Design review of a minibinder against a bacterial toxin-activating lysine-acyltransferase

The surface covered by the starting design spanned two helical stretches of the acyltransferase, the strand beside them and a patch farther along the chain. It offered a mixture of aromatic, aliphatic and charged side chains to an 80-residue binder with three helices.

Target sequence: MIDKLPTKEKFQLIGEITTLMMNSSIHKHFRICDITNIIIPALRLNQFRIYRSDNTPVGFVSWAYFSDEIEKKYTDGSMLLKLEDWTSGDNLFFIDFIAPFGHAKKITQDLKNNIFPNREMAKALRFKQVGKLQKVASYYGKNVLRTQTLLDNQETISVLPEWH

Starting binder sequence: SSGLTPEEKEFLKEYREMAKQLIEIAEELLKEDMPEDDREHLEKILSRLKKIKKNPQLDNSSQLFQLMQGVKIQMAKRAQ

Modelled complex:
């Protein structure tokens, strides 16, 4: 459970996140046990950010710090994550990015500019229809590499950082 | 019925379509030269995507999500 938050705030967060999940094409199919395995660890570690507009949830992002081994095993489907895996290394990896109401660009800018301004961040690939998914979006902190998100109709691949 | 509601059948159709599109991307990437470790990673992903496409289950959403992130990593490596 989320040990450091008041009980009321814990329930509010879970309710807000599940509301976002219900409106997400992939997350709406998650089981309640998937909340335990994928959502709760981020809340316990305080490795998340919730976004609200007029007291309504509009986005949720969570992240882990993977070892190379855990990243490979997670992304090839070999394992489910345990709590300790979320802090197994130094590779910043975004686990959840749930923004079903069109706020993905604003959220990406906040992550890049305010939360991780000095970190290279994992590239993001948005699922698209066949034939339109030709570029991989990448995003970095404002002090590392620029990023783009395909869902925001910004289709620029930035594979070389501009440091400033 | 087969034990699935019409809504559940639509979910499985969505999983099959998502798996199909990821398979196409993975197979296109595998046509390129790449380090052996990356090829091995992508081939595991492809094998599991094909299992989901062939027999999608209602509980596949989290694994499909994980495999999608693996494809994204491999696309990023090939773009560099």
């Amino acid at each position: 459970m989320i040990d450091k938050l008041p009980t009321k705030e814990k329930f509010q967060l879970i309710g807000e996140i599940t509301t976002l999940m219900m409106n997400s094409s992939i997350h709406k199919h998650f089981r309640i046990c998937d909340i335990t395995n994928i959502i709760i660890p981020a809340l316990r570690l305080n490795q998340f950010r919730i976004y609200r507009s007029d007291n309504t949830p509009v986005g949720f992002v969570s992240w882990a710090y993977f070892s190379d081994e855990i990243e490979k095993k997670y992304t090839d489907g070999s394992m489910l994550l345990k709590l300790e895996d979320w802090t197994s290394g130094d590779n910043l990896f975004f686990i959840d990015f749930i923004a079903p109401f069109g706020h993905a660009k604003k959220i990406t800018q906040d992550l890049k500019n305010n939360i991780f301004p000095n970190r290279e961040m994992a590239k993001a690939l948005r699922f698209k229809q066949v034939g339109k998914l030709q570029k991989v979006a990448s995003y970095y902190g404002k002090n590392v590499l620029r990023t783009q998100t395909l869902l925001d109709n910004q289709e620029t691949i930035s594979v070389l950082p501009e440091w400033h | 019925s087969s034990g699935l509601t019409p809504e559940e059948k639509e979910f499985l159709k969505e999983y099959r379509e998502m798996a199909k599109q990821l398979i196409e991307i993975a197979e296109e990437l595998l046509k390129e030269d790449m380090p052996e470790d990356d090829r091995e990673h992508l081939e595991k992903i492809l094998s599991r995507l094909k299992k989901i496409k062939k027999n999608p289950q209602l509980d596949n959403s989290s694994q499909l999500f994980q495999l999608m992130q693996g494809v994204k990593i491999q696309m990023a490596k090939r773009a560099q």

All structures and effects described here were computed, so each verdict came from a prediction and none from an experiment. Every candidate was made from the baseline, the best design up to that point, and compared with it. Mutated positions always belong to the binder.

1. The first candidate combined I to K at position 45, L to H at position 67 and G to S at position 70. I45 in helix 2 and L67 in helix 3 had packed on target D76, while G70 grazed target T75. Predicted recognition of the target was far poorer than in the baseline, which was kept. No reliable pose emerged. All three mutations put polar groups near one small patch, but their effects could not be separated.

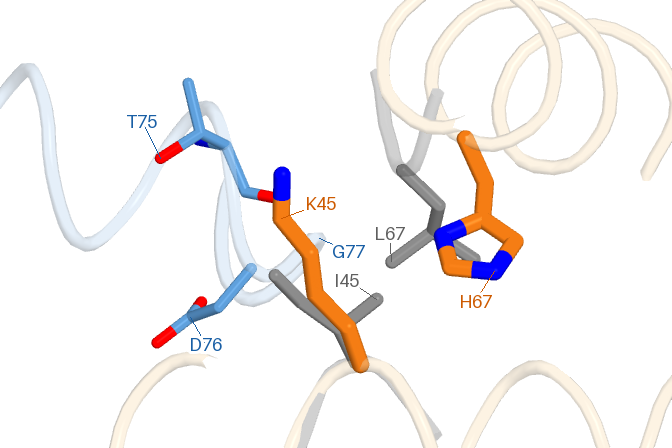
I to K at position 45 and L to H at position 67, overlaid on the earlier pose near target T75, D76 and G77, with old side chains gray, new ones orange and target residues blue. Each close-up shows one of several predicted models, with close polar atoms joined by dashes; only those that persist from model to model count as bonds in the text.

2. Q to F at position 66 replaced a helix 3 glutamine that packed on target Y74 and hydrogen-bonded to the backbone of target Y74 and M79. The effect on predicted binding was strongly negative, and the mutation was dropped. The complex could not be modelled with confidence. A phenyl ring cannot make those hydrogen bonds and needs more room, either of which might explain the loss.

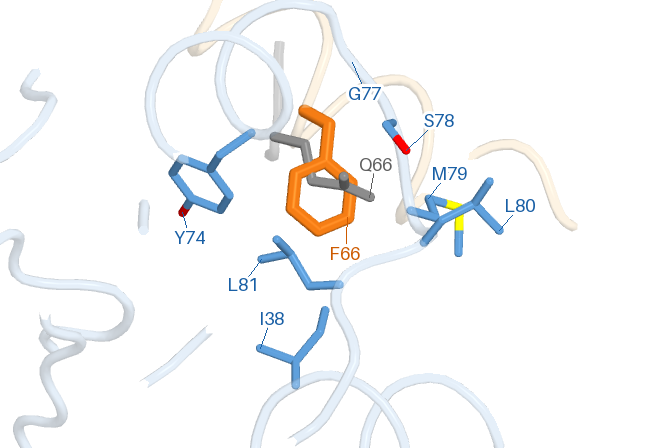
Q to F at position 66, with target I38, Y74, M79 and their neighbors.

3. S to D at position 62 was paired with A to S at position 79, both in helix 3. S62 had rested on target F30, and A79 had no consistent contact. The pair seemed to diminish predicted affinity sharply and was discarded. The binder's placement became uncertain. A carboxylate beside target F30 and the acidic D34 was a plausible cause, though it was not tested alone.

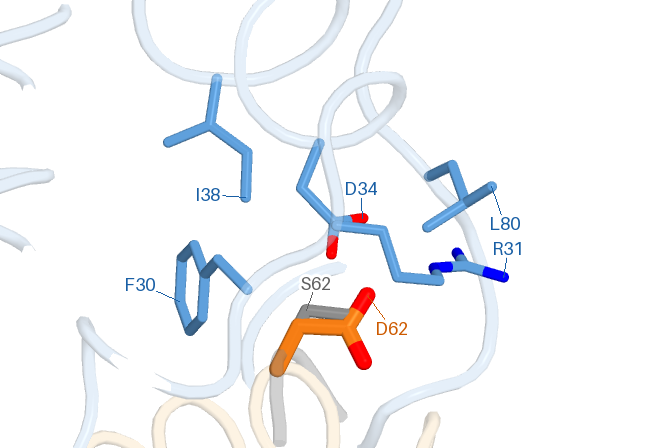
S to D at position 62, overlaid on the earlier pose near target F30, R31, D34 and I38.

4. This candidate carried M to E at position 18, S to T at position 62 and K to R at position 72. M18 in helix 1 had packed on target I26, and S62 on target F30. K72 in helix 3 lay against target A124 and L125, hydrogen-bonding to the latter's backbone. The call on predicted binding was strongly unfavorable, so the baseline stood. Without a dependable pose, the charge introduced beside hydrophobic target I26 was only one suspect among three.

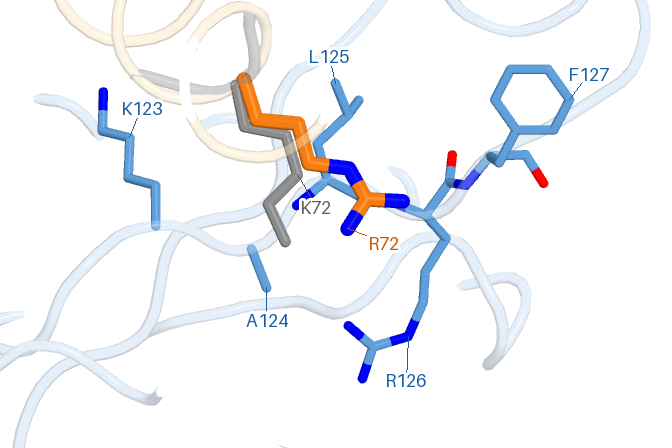
K to R at position 72, overlaid on the earlier pose near target A124, L125 and F127.

5. E to K at position 24 came with Q to I at position 69. E24 in helix 1 had no lasting contact, whereas Q69 in helix 3 packed on target F93 and hydrogen-bonded to the backbone of target F94. Modelled recognition fell far below the baseline's, and neither mutation was retained. No trustworthy pose was found. Isoleucine cannot bond to the strand through its side chain, which may have mattered, although the charge reversal could also have contributed.

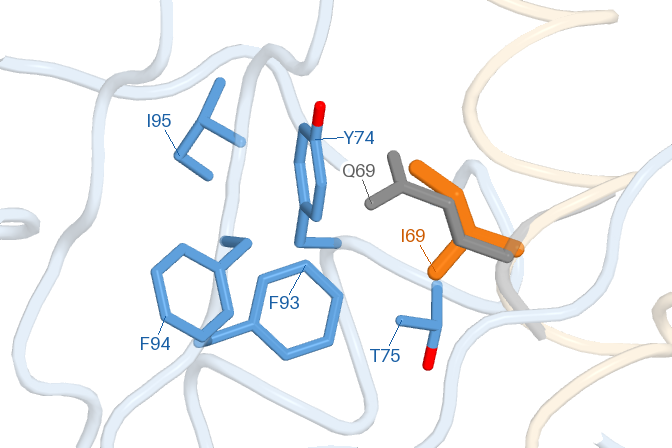
Q to I at position 69, overlaid on the earlier pose near target Y74, F93, F94 and I95.

6. F to H at position 65 altered a helix 3 ring that sat against target I26, F30 and I95. The effect on predicted binding was positive, and this candidate became the baseline. The binder shifted, with H65 still on target I26 and F30 but off I95. Binder M18 also left target I26, and binder A76 left target K123. A smaller, more polar ring may have suited a site bordered by target D96, but the contacts alone did not explain the gain.

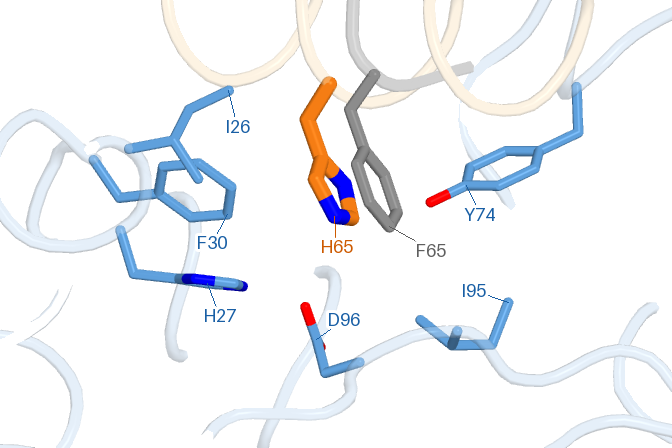
F to H at position 65, with target I26, F30, I95 and D96.

7. I to E at position 45 changed only the helix 2 isoleucine resting on target D76. It seemed to diminish predicted affinity greatly and was not kept. The model gave no credible pose. Giving up the isoleucine's packing may have been enough, and a negative charge next to the target aspartate probably added repulsion.

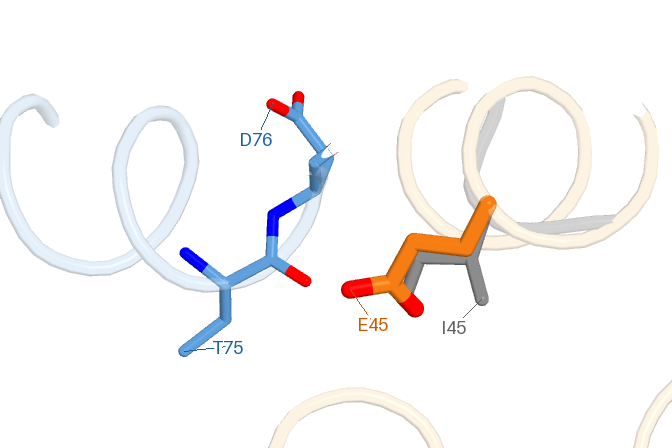
I to E at position 45, overlaid on the earlier pose near target T75 and D76.

8. M to Q at position 68 and K to A at position 72 were made together in helix 3. In the baseline's pose, M68 touched target Y140 and V144, and K72 touched target F127. The call on predicted binding was favorable, and both were carried forward. The binder moved again, placing Q68 on target L125 and A72 on target A124 and L125. Binder Q21, I25 and M75 gained packing on target F127, L133 and L125 respectively, while binder K44 lost its salt bridge to target D76. Removing the long lysine may have let the helix settle closer, but neither mutation was isolated.

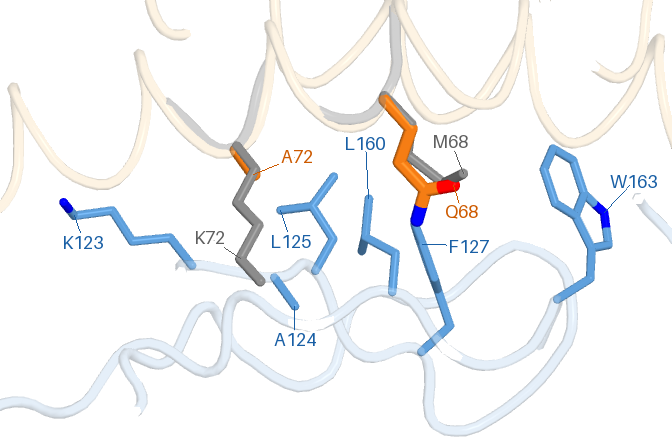
M to Q at position 68 and K to A at position 72, with the old binder overlaid on the new pose near target A124, L125 and F127.

9. E to F at position 17 accompanied L to M at position 58. E17 in helix 1 had packed on target V130, while L58, in a loop, made no steady contact. Predicted recognition was poorer than in the baseline, which remained in place. M58 reached target H29, but F17 found no regular partner and binder Q21 came off target F127. The losses along helix 1 may have outweighed the new loop contact.

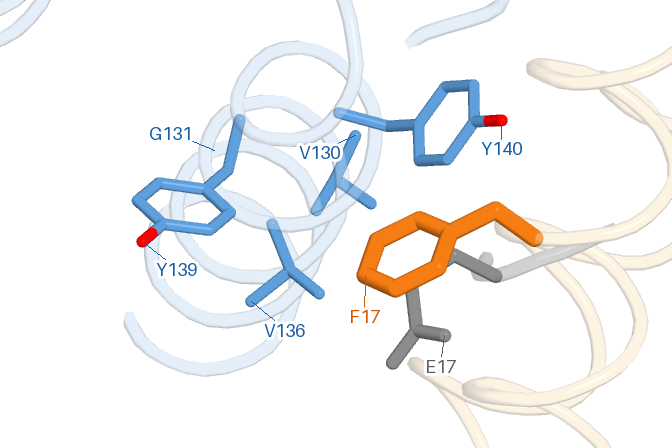
E to F at position 17, with target V130, V136, Y139 and Y140.

10. M to Y at position 18 was combined with V to A at position 71. M18 now lay on target F127, and V71 in helix 3 on target L125. The effect on computed binding was strongly negative, and the pair was set aside. No convincing complex resulted. A rigid ring could have crowded one contact while alanine left a gap at the other.

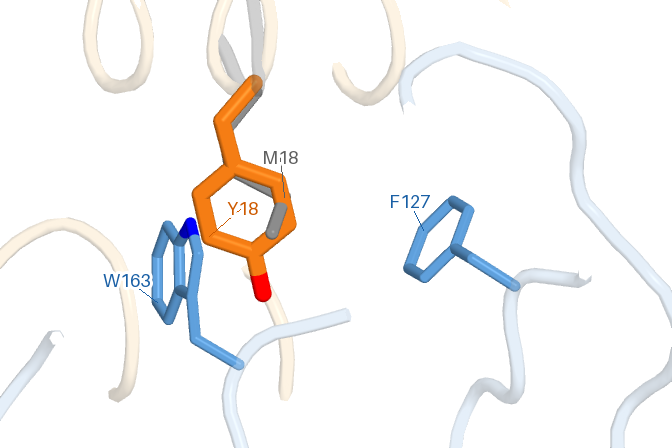
M to Y at position 18, overlaid on the earlier pose near target F127 and W163.

11. I to L at position 45 swapped the residue on target D76 for its isomer. This seemed to diminish predicted affinity considerably, and the isoleucine stayed. L45 still packed on target D76; elsewhere binder A76 gained target V136 and binder Q21 lost target F127. These modest changes did not account for so large a drop. Taken with the lysine and glutamate candidates, it suggested that isoleucine's particular shape mattered, beyond its hydrophobicity.

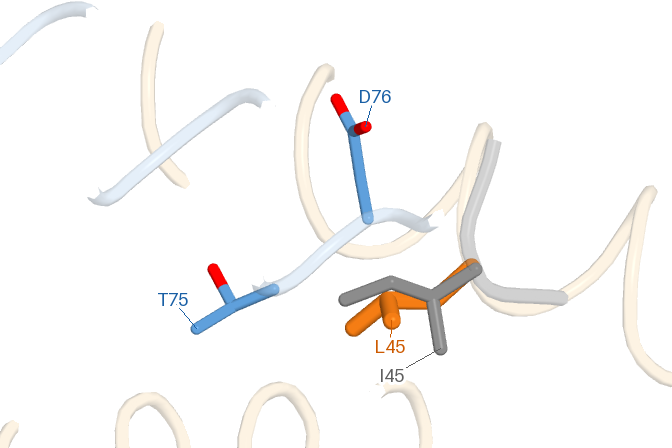
I to L at position 45, with target T75 and D76.

12. This candidate joined E to K at position 17, S to D at position 61 and L to F at position 67. E17 had packed on target V130 and L67 on target D76, while S61 in helix 3 brushed target I26, H29 and F30. The call on predicted binding was strongly unfavorable, and all three were dropped. The pose was too uncertain to interpret. Added charge near target D34 or added bulk near target D76 could each have interfered.

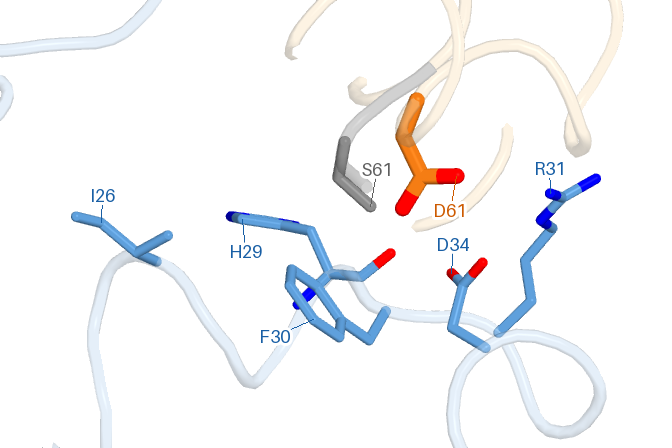
S to D at position 61, with target I26, H29, F30 and D34.

13. Q to N at position 69 was paired with I to L at position 73 in helix 3. Q69 had packed on target F93 and bonded to the target F94 backbone, and I73 had touched target E71 and T75. Predicted recognition improved over the baseline, and the candidate replaced it. In a shifted pose, N69 stayed on target F93 and hydrogen-bonded to target Y74 and the I95 backbone, while L73 kept target E71. Binder E14 and K44 formed salt bridges with target K28 and D76, and binder H41 packed on target T75. The packing gained by binder Q21, I25 and M75 in candidate 8 disappeared. The shorter amide may have favored this more polar arrangement, though the leucine's share was unknown.

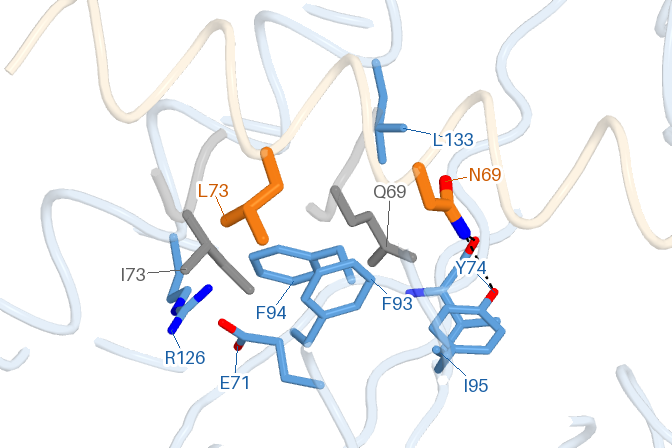
Q to N at position 69 and I to L at position 73, with target E71, Y74, F93, F94 and I95.

14. F to L at position 11 and Y to T at position 15 replaced two helix 1 rings that packed on target H29. The effect on predicted binding was strongly negative, leaving the baseline unchanged. L11 held on to target H29, but T15 had no stable contact. As the pose moved, binder R48 gained packing on target S78, but binder E14 lost its salt bridge, H41 its packing on target D76 and S61 its bond to the target H29 backbone. Removing both rings probably left that histidine poorly supported.

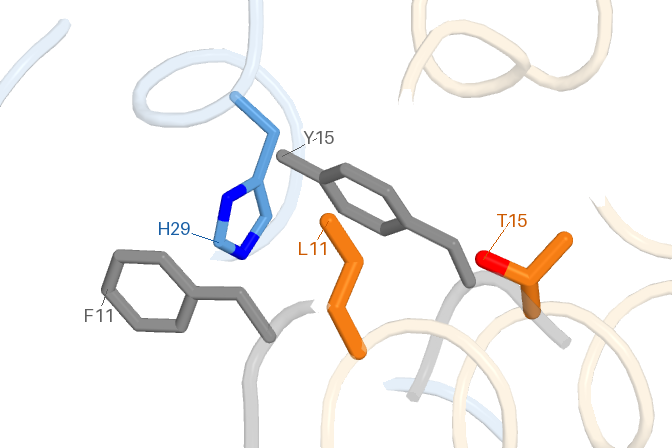
F to L at position 11 and Y to T at position 15, with target H29.

15. F to T at position 11, Y to F at position 15 and S to V at position 62 were made together. The two rings had packed on target H29, while S62 only skimmed target R31, D34 and I38. The combination seemed to enhance predicted affinity and was adopted. The pose shifted, with T11 and F15 both on target H29 and V62 packed against target F30, D34 and I38. Binder R48 gained a salt bridge to target D76 and a hydrogen bond to target S78, giving up its packing on target G77. One ring at position 15 may have sufficed for the histidine while valine filled a partly hydrophobic recess, but no single mutation could be credited.

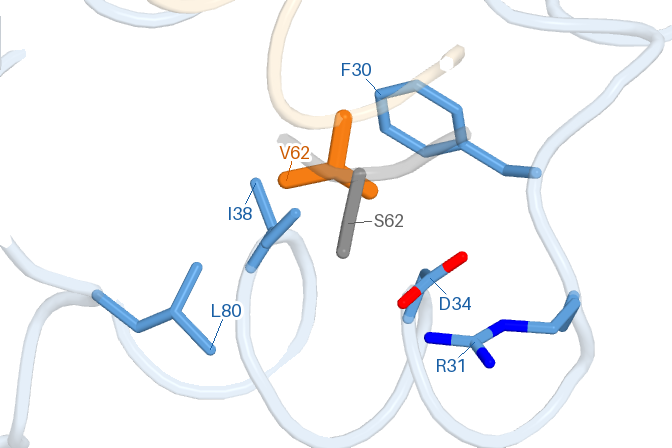
S to V at position 62, with target F30, D34, I38 and L80.

Candidate 15 was the best overall, carrying the mutations from candidates 6, 8 and 13 along with its own. Its predicted binding was far better than the starting design's, and its interface was modelled with confidence.

Final binder sequence: SSGLTPEEKETLKEFREMAKQLIEIAEELLKEDMPEDDREHLEKILSRLKKIKKNPQLDNSVQLHQLQNGVALQMAKRAQ

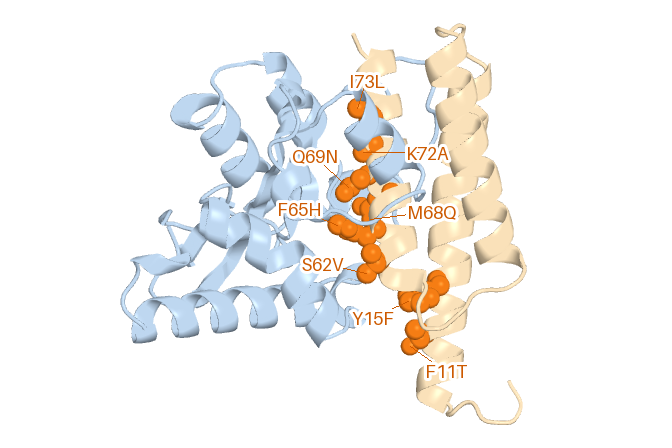
The final complex, with the target pale blue, the binder pale orange and side chains that differ from the start as orange spheres.

The predictions favored a binder anchored in three places. At target K28 and H29, they favored an acidic E14 and an aromatic ring at position 15, with threonine tolerated at position 11. Around target D76, they favored isoleucine at position 45, supported by L67 and the basic K44 and R48.

Between these anchors, they favored a helix 3 that combined compact packing with hydrogen bonds. V62 covered target F30 and I38, and H65 in the final model packed on target I26, F30 and I95 while bonding to D96 and the I95 backbone. Amides at positions 66 and 69 reached the backbone of target M79 and I95. Contacts around target L125 and F127 came and went, and the final design did without them.

The clearest things to avoid, each tested alone, were glutamate or leucine at position 45 and phenylalanine at position 66. On weaker evidence from combined mutations, the predictions also disfavored acidic residues at positions 18, 61 and 62, replacing L67, isoleucine at position 69, and removing both rings beside target H29.